The binder covers a patch of an HxlR family transcriptional regulator from Actinomycetes, where a short proline- and glycine-containing loop lies among charged helices and neighboring strands. The binder is an antibody Fv, made of VH and VL domains. All structures and outcomes here come from computational prediction, and none from an assay.

Target sequence: MSTSRSYGDPSGIARSLDVVGERWGLLVVRDLLPGPKQFSDLLAGLPGISPNVLSKRLRELVEGGVVDYQDLGAPDRVRVYELTEWGRDLEPVLRHLEQWGQRAPLPPAGPPSR

Starting antibody: VH: EVQLLESGGGLVQPGGSLRLSCAASGFTFSKYIMTWVRQAPGKGLEWVSSIWRKGGTIYYADSVKGRFTISRDNSKNTLYLQMNSLRAEDTAVYYCAKVGLGSSSGHGMDLWGRGTLVTVSS VL: DIQMTQSPSSLSASVGDRVTITCRASQSVYDHLNWYQQKPGKAPKLLIYAASKLQSGVPSRFSGSGSGTDFTLTISSLQPEDFATYYCQQYWIYPRTFGQGTKLEIK

Numbering runs sequentially along each chain rather than by an antibody convention. Binder residues carry the prefix VH or VL, and all others belong to the target. Each set of edits is made on the best sequence so far, called the working design.

The first design combines VH T57D, VH Y59E and VL Y91P. In CDR-H2, VH T57 grazes R88 and VH Y59 hydrogen-bonds to it, while VL Y91 in CDR-L3 rests against P34. By the model's reckoning, the variant binds more weakly than the starting antibody, and it is set aside. The aspartate forms a salt bridge with R88 but sits near the like-charged E85, the glutamate finds no steady partner, and the proline scarcely reaches P34. These costs probably outweigh the new ion pair, though they cannot be separated.

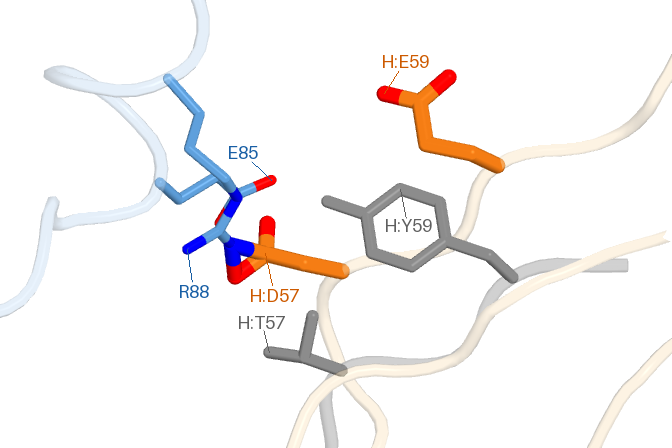
VH T57D and VH Y59E beside target E85 and R88, with old side chains gray, new ones orange and target residues blue. Throughout, dashed lines are the polar contacts of just the one model drawn; the text goes by what most predictions agree on, which may be fewer bonds.

The next design makes the edit VL S28Y in CDR-L1, where the serine lies against the helical residue E98. The model says this greatly strengthens the interface, and the variant becomes the working design. Tyrosine lies against the same glutamate. Its ring may bury more of the helix surface, although no new partner accounts for so large a gain.

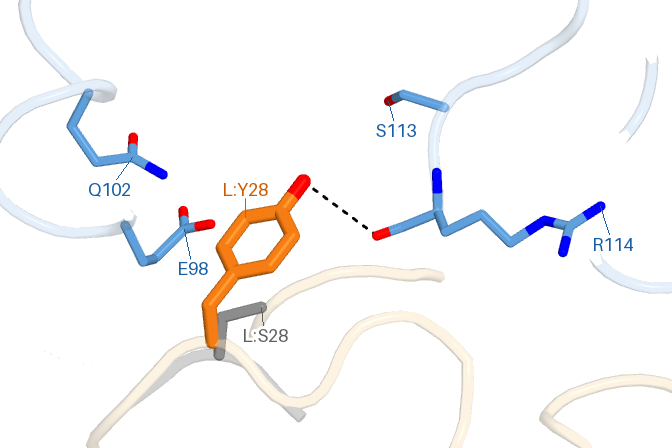
VL S28Y with target E98, Q102, S113 and R114.

VH H107N replaces a CDR-H3 histidine that contacts P34, G35 and K37 and hydrogen-bonds to the P36 backbone. Predicted binding is on par with the working design, which stays as it is. Asparagine gives up K37 but keeps the other contacts, suggesting that a smaller polar side chain is enough to meet this loop.

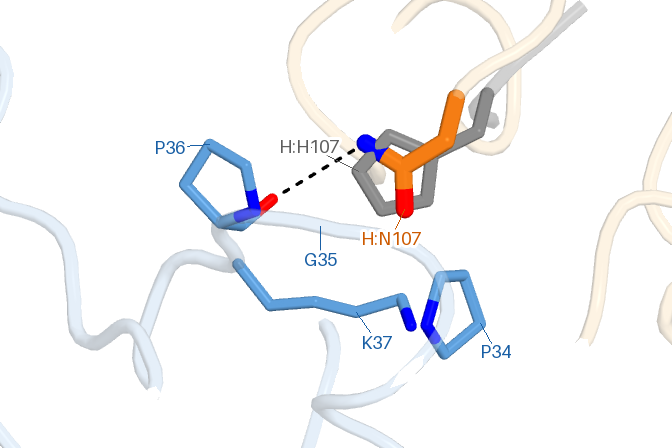
VH H107N beside target P34, G35, P36 and K37.

Also in CDR-H3, VH L101V changes a leucine that lightly brushes P36, D41, L72 and V78. The edit is predicted to disfavor binding strongly and is dropped. Valine settles against L72, while VL Y30 loses its packing against E98. The shorter side chain may fill the space less well, but the contacts do not explain the size of the loss.

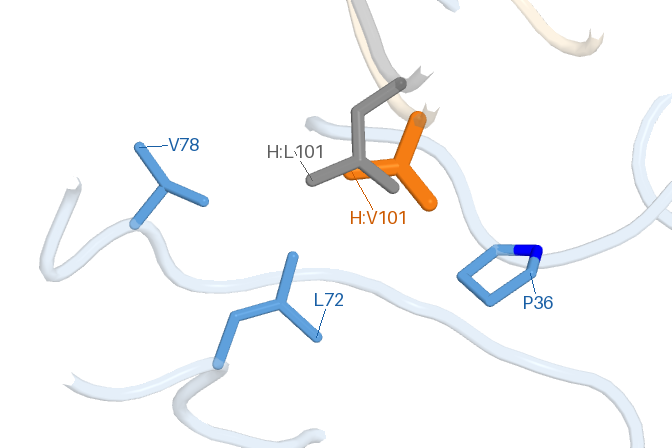
VH L101V among target P36, L72 and V78.

Another design joins VH K31S, VH S103Y and VL Y28K. VH K31 in CDR-H1 touches L72 and forms a salt bridge with D76, VH S103 in CDR-H3 makes a backbone hydrogen bond to D41, and VL Y28 covers E98. The model rates this a far weaker binder, so the working design stands. The serine only grazes L72, the new tyrosine trades the D41 bond for packing on Q38 and V78, and the lysine leaves E98 and barely reaches S113. VL Y30 also loses E98, and VL Y91 loses P34. A new salt bridge from VL D31 to R114 apparently cannot offset these scattered losses.

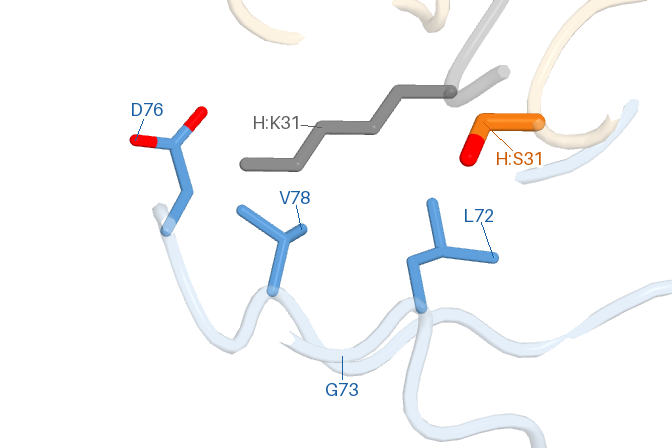
VH K31S with target L72, G73, D76 and V78.

VH T57S is next paired with VL W92L. The threonine rests on R88, while the CDR-L3 tryptophan spans R30, L33, P34 and R95 and hydrogen-bonds to the R30 backbone. The modelled interface weakens greatly, and the pair is not kept. Serine gains a hydrogen bond to R88, but leucine holds only L33. Losing the broad indole ring and its hydrogen bond donor is the likelier cause, although neither edit is tested alone.

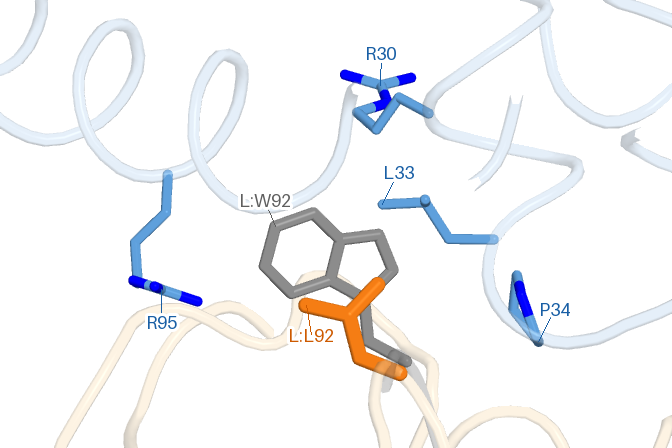
VL W92L with target R30, L33, P34 and R95.

VL Y30D alters a CDR-L1 tyrosine that lies against R30 and E98 and hydrogen-bonds to the latter. In predicted binding, the variant is far inferior to the working design and is discarded. The model cannot place it reliably on the target, so its contacts are unknown. Plausibly, aspartate is too short to replace the ring and brings an unwelcome negative charge toward E98.

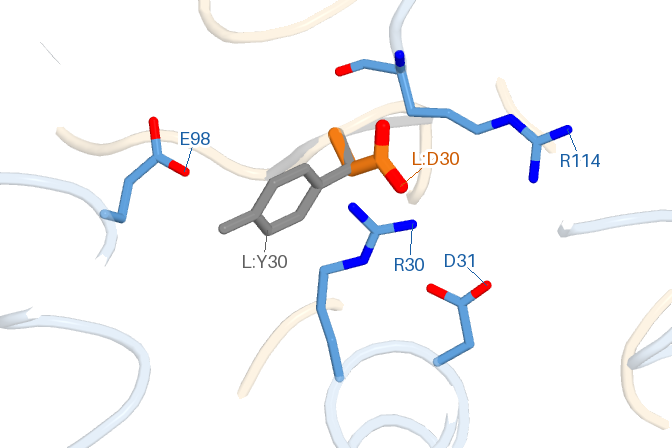
VL Y30D, laid onto the earlier design's pose, with target R30, D31, E98 and R114.

The following design carries VH W52Y, VL Y28S and VL D31S. VH W52 in CDR-H2 covers G35 and P36, VL Y28 meets E98, and VL D31 has no steady partner. Together the edits are predicted to disfavor binding, and none is retained. The new tyrosine only skims P34, G35, P36 and E82, VL S28 hardly meets E98, and VL S31 remains unengaged. Undoing the earlier gain at VL position 28 could explain the decline, so the cost of the smaller ring at VH position 52 is uncertain.

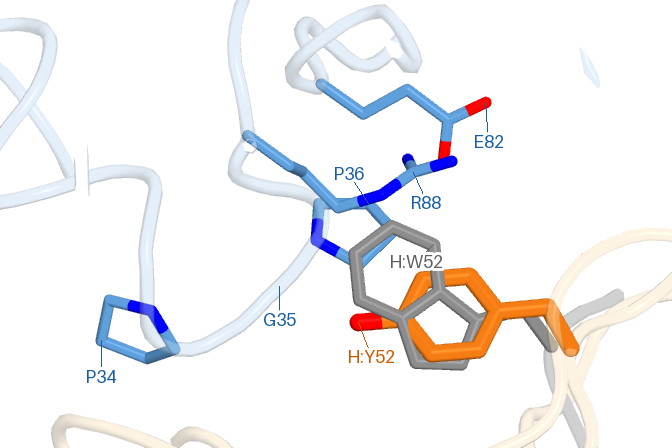
VH W52Y with target P34, G35, P36, E82 and R88.

VH H107N now returns alongside VL Y91I. The histidine contacts the loop from P34 to K37, and the tyrosine touches P34. By the model's estimate this is a stronger binder, and both edits enter the working design. Asparagine hydrogen-bonds to K37 as well as the P36 backbone, and isoleucine sits against P34. Nearby, VH G102 gains a backbone-to-backbone hydrogen bond with P36, VH S103 bonds to Q38, and VL W92 exchanges contact with P34 for L94. Since the asparagine alone is neutral, the gain likely needs the isoleucine, which may let the loop seat more closely, perhaps in concert with the asparagine.

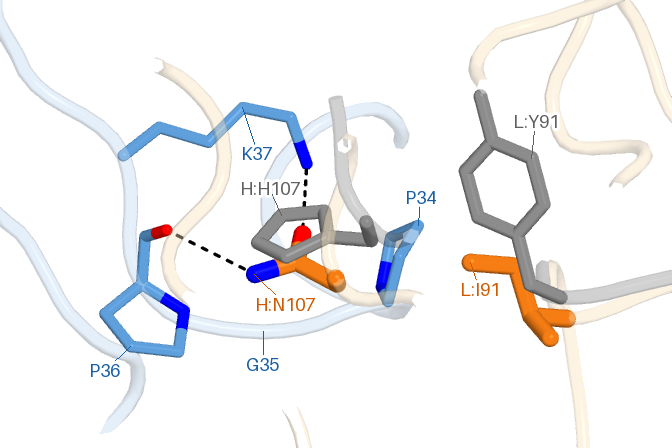
VH H107N and VL Y91I around target P34, G35, P36 and K37.

The next design combines VH L101I, VL Y28F and VL I91L, at positions that touch L72, E98 and P34, respectively. The model finds the interface about as strong as before, and the working design is unchanged. Isoleucine meets D76, phenylalanine stays on E98, and leucine makes only slight contact with P34, while CDR-H1 gains contacts from G73 to P75. The hydroxyl of VL Y28 thus seems dispensable, though opposing effects could cancel here.

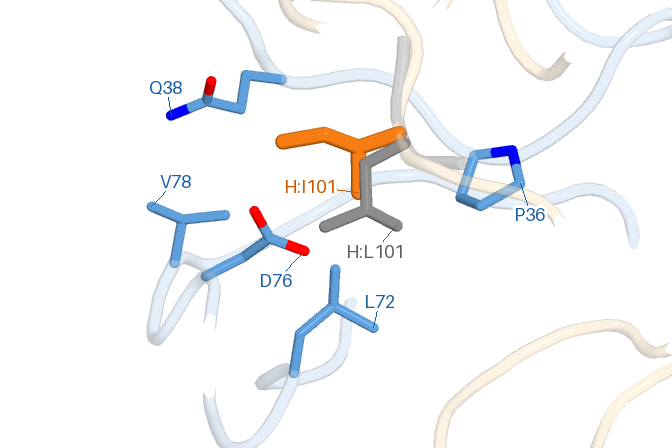
VH L101I among target P36, Q38, L72, D76 and V78.

VL D31S is then made alone. In the current working design, this CDR-L1 aspartate lies against R114 and forms a salt bridge with it. The variant is expected to bind about equally well and is not adopted. Serine has no lasting contact, but VL H32 gains a hydrogen bond to target D31, and VH T57 gains one to R88. Either these compensate, or a salt bridge to the very end of the target chain is worth little.

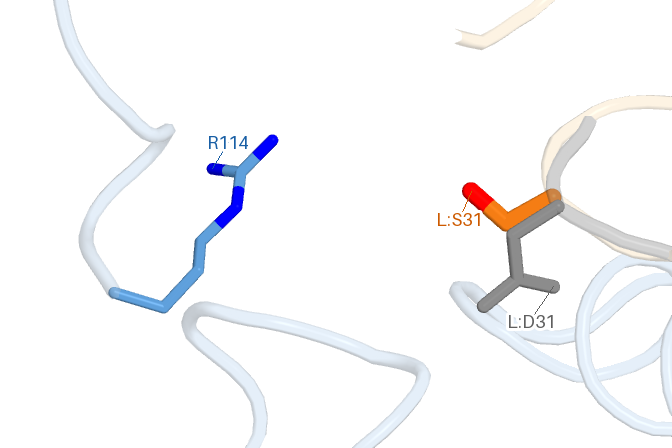
VL D31S beside target R114.

VL Y30K replaces the tyrosine that now rests on R30 and hydrogen-bonds to E98. The edit strongly disfavors computed binding and is rejected. Lysine forms a salt bridge with target D31 and bonds to the G45 backbone, but it comes close to the positive R30. VL W92 also loses its bond to R30 and its packing on L33 and L94. With both charges faring badly here, the position probably depends on tyrosine's shape and hydrogen bonding, which may also help seat the tryptophan.

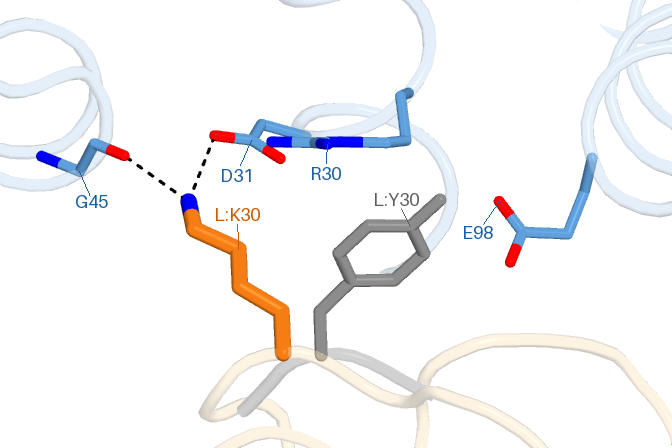
VL Y30K with target R30, D31, G45 and E98.

Another design brings together VH K31N, VH T57S and VH S103G. The lysine touches L72, the threonine brushes E85 and R88, and the serine bonds to Q38 and, through its backbone, to D41. The model judges the variant a stronger binder, and all three edits are carried forward. Asparagine keeps L72 and adds a hydrogen bond to D76, VH S57 remains peripheral, and glycine loses Q38 but keeps the D41 bond. VH I33 now reaches P36, and VL H32 engages target D31. Smaller side chains may permit a closer fit, but no single edit can take the credit.

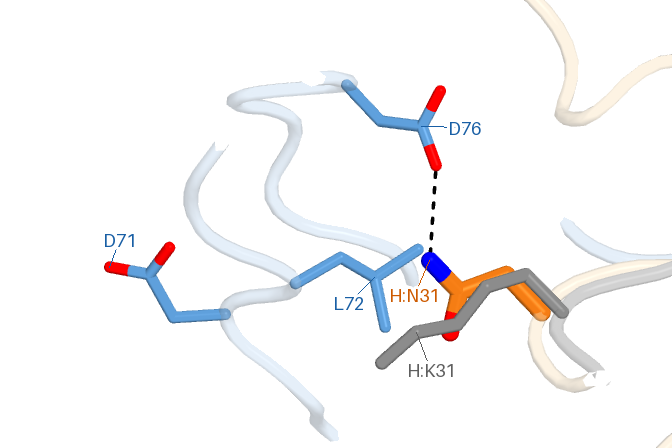
VH K31N with target D71, L72 and D76.

VL I93V shortens a CDR-L3 side chain that lies against E91 and R95. The model says the interface remains about as strong, and the working design keeps isoleucine. Valine touches both residues too, so the extra carbon probably adds little.

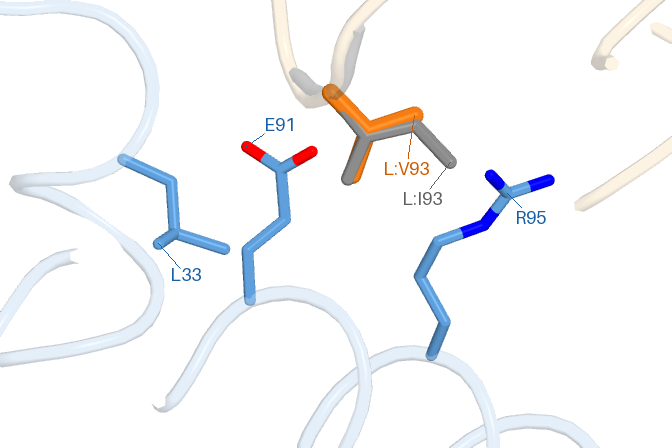
VL I93V with target L33, E91 and R95.

The best design overall carries VH K31N, T57S, S103G and H107N, together with VL S28Y and Y91I. It is predicted to bind far better than the starting antibody, with a confidently modelled interface.

Final antibody: VH: EVQLLESGGGLVQPGGSLRLSCAASGFTFSNYIMTWVRQAPGKGLEWVSSIWRKGGSIYYADSVKGRFTISRDNSKNTLYLQMNSLRAEDTAVYYCAKVGLGGSSGNGMDLWGRGTLVTVSS VL: DIQMTQSPSSLSASVGDRVTITCRASQYVYDHLNWYQQKPGKAPKLLIYAASKLQSGVPSRFSGSGSGTDFTLTISSLQPEDFATYYCQQIWIYPRTFGQGTKLEIK

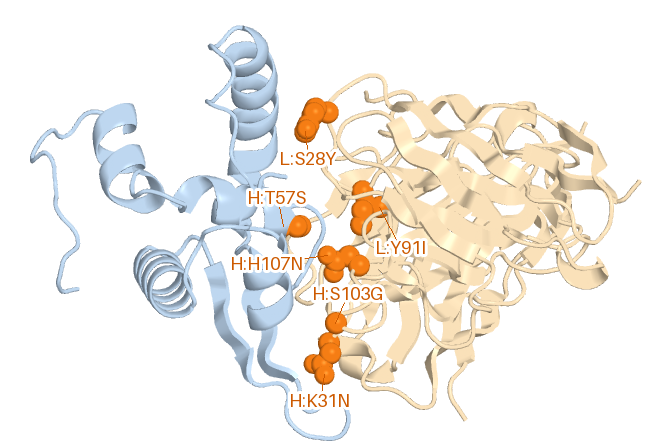
The whole final complex, with the target pale blue, the binder pale orange and side chains that differ from the start as orange spheres.

Against the target helices bearing R30 and E98, the predictions favor aromatic side chains. VL Y30 supplies packing and a hydrogen bond, and VL position 28 benefits from a ring, with phenylalanine apparently able to stand in for tyrosine. VL W92 spans both helices and bonds to the R30 backbone, though the evidence for its importance comes from a paired edit. Either isoleucine or valine serves at VL position 93.

Around the loop from P34 to K37, the predictions favor close packing and hydrogen bonds to the target backbone. VL I91, VH W52 and a leucine-sized residue at VH position 101 provide packing, while VH G102, VH N107 and VL R96 provide the bonds. Farther out, the favored design has polar partners: VH N31 for D76, VH R53 for Q70 and E82, and VH Y59 for R88, with a small residue at VH position 103 presenting its backbone to D41. The predictions argue against exchanging the VL aromatics at positions 28, 30 and 92 for small or charged residues, shortening VH L101 to valine, or giving up established packing for a new salt bridge.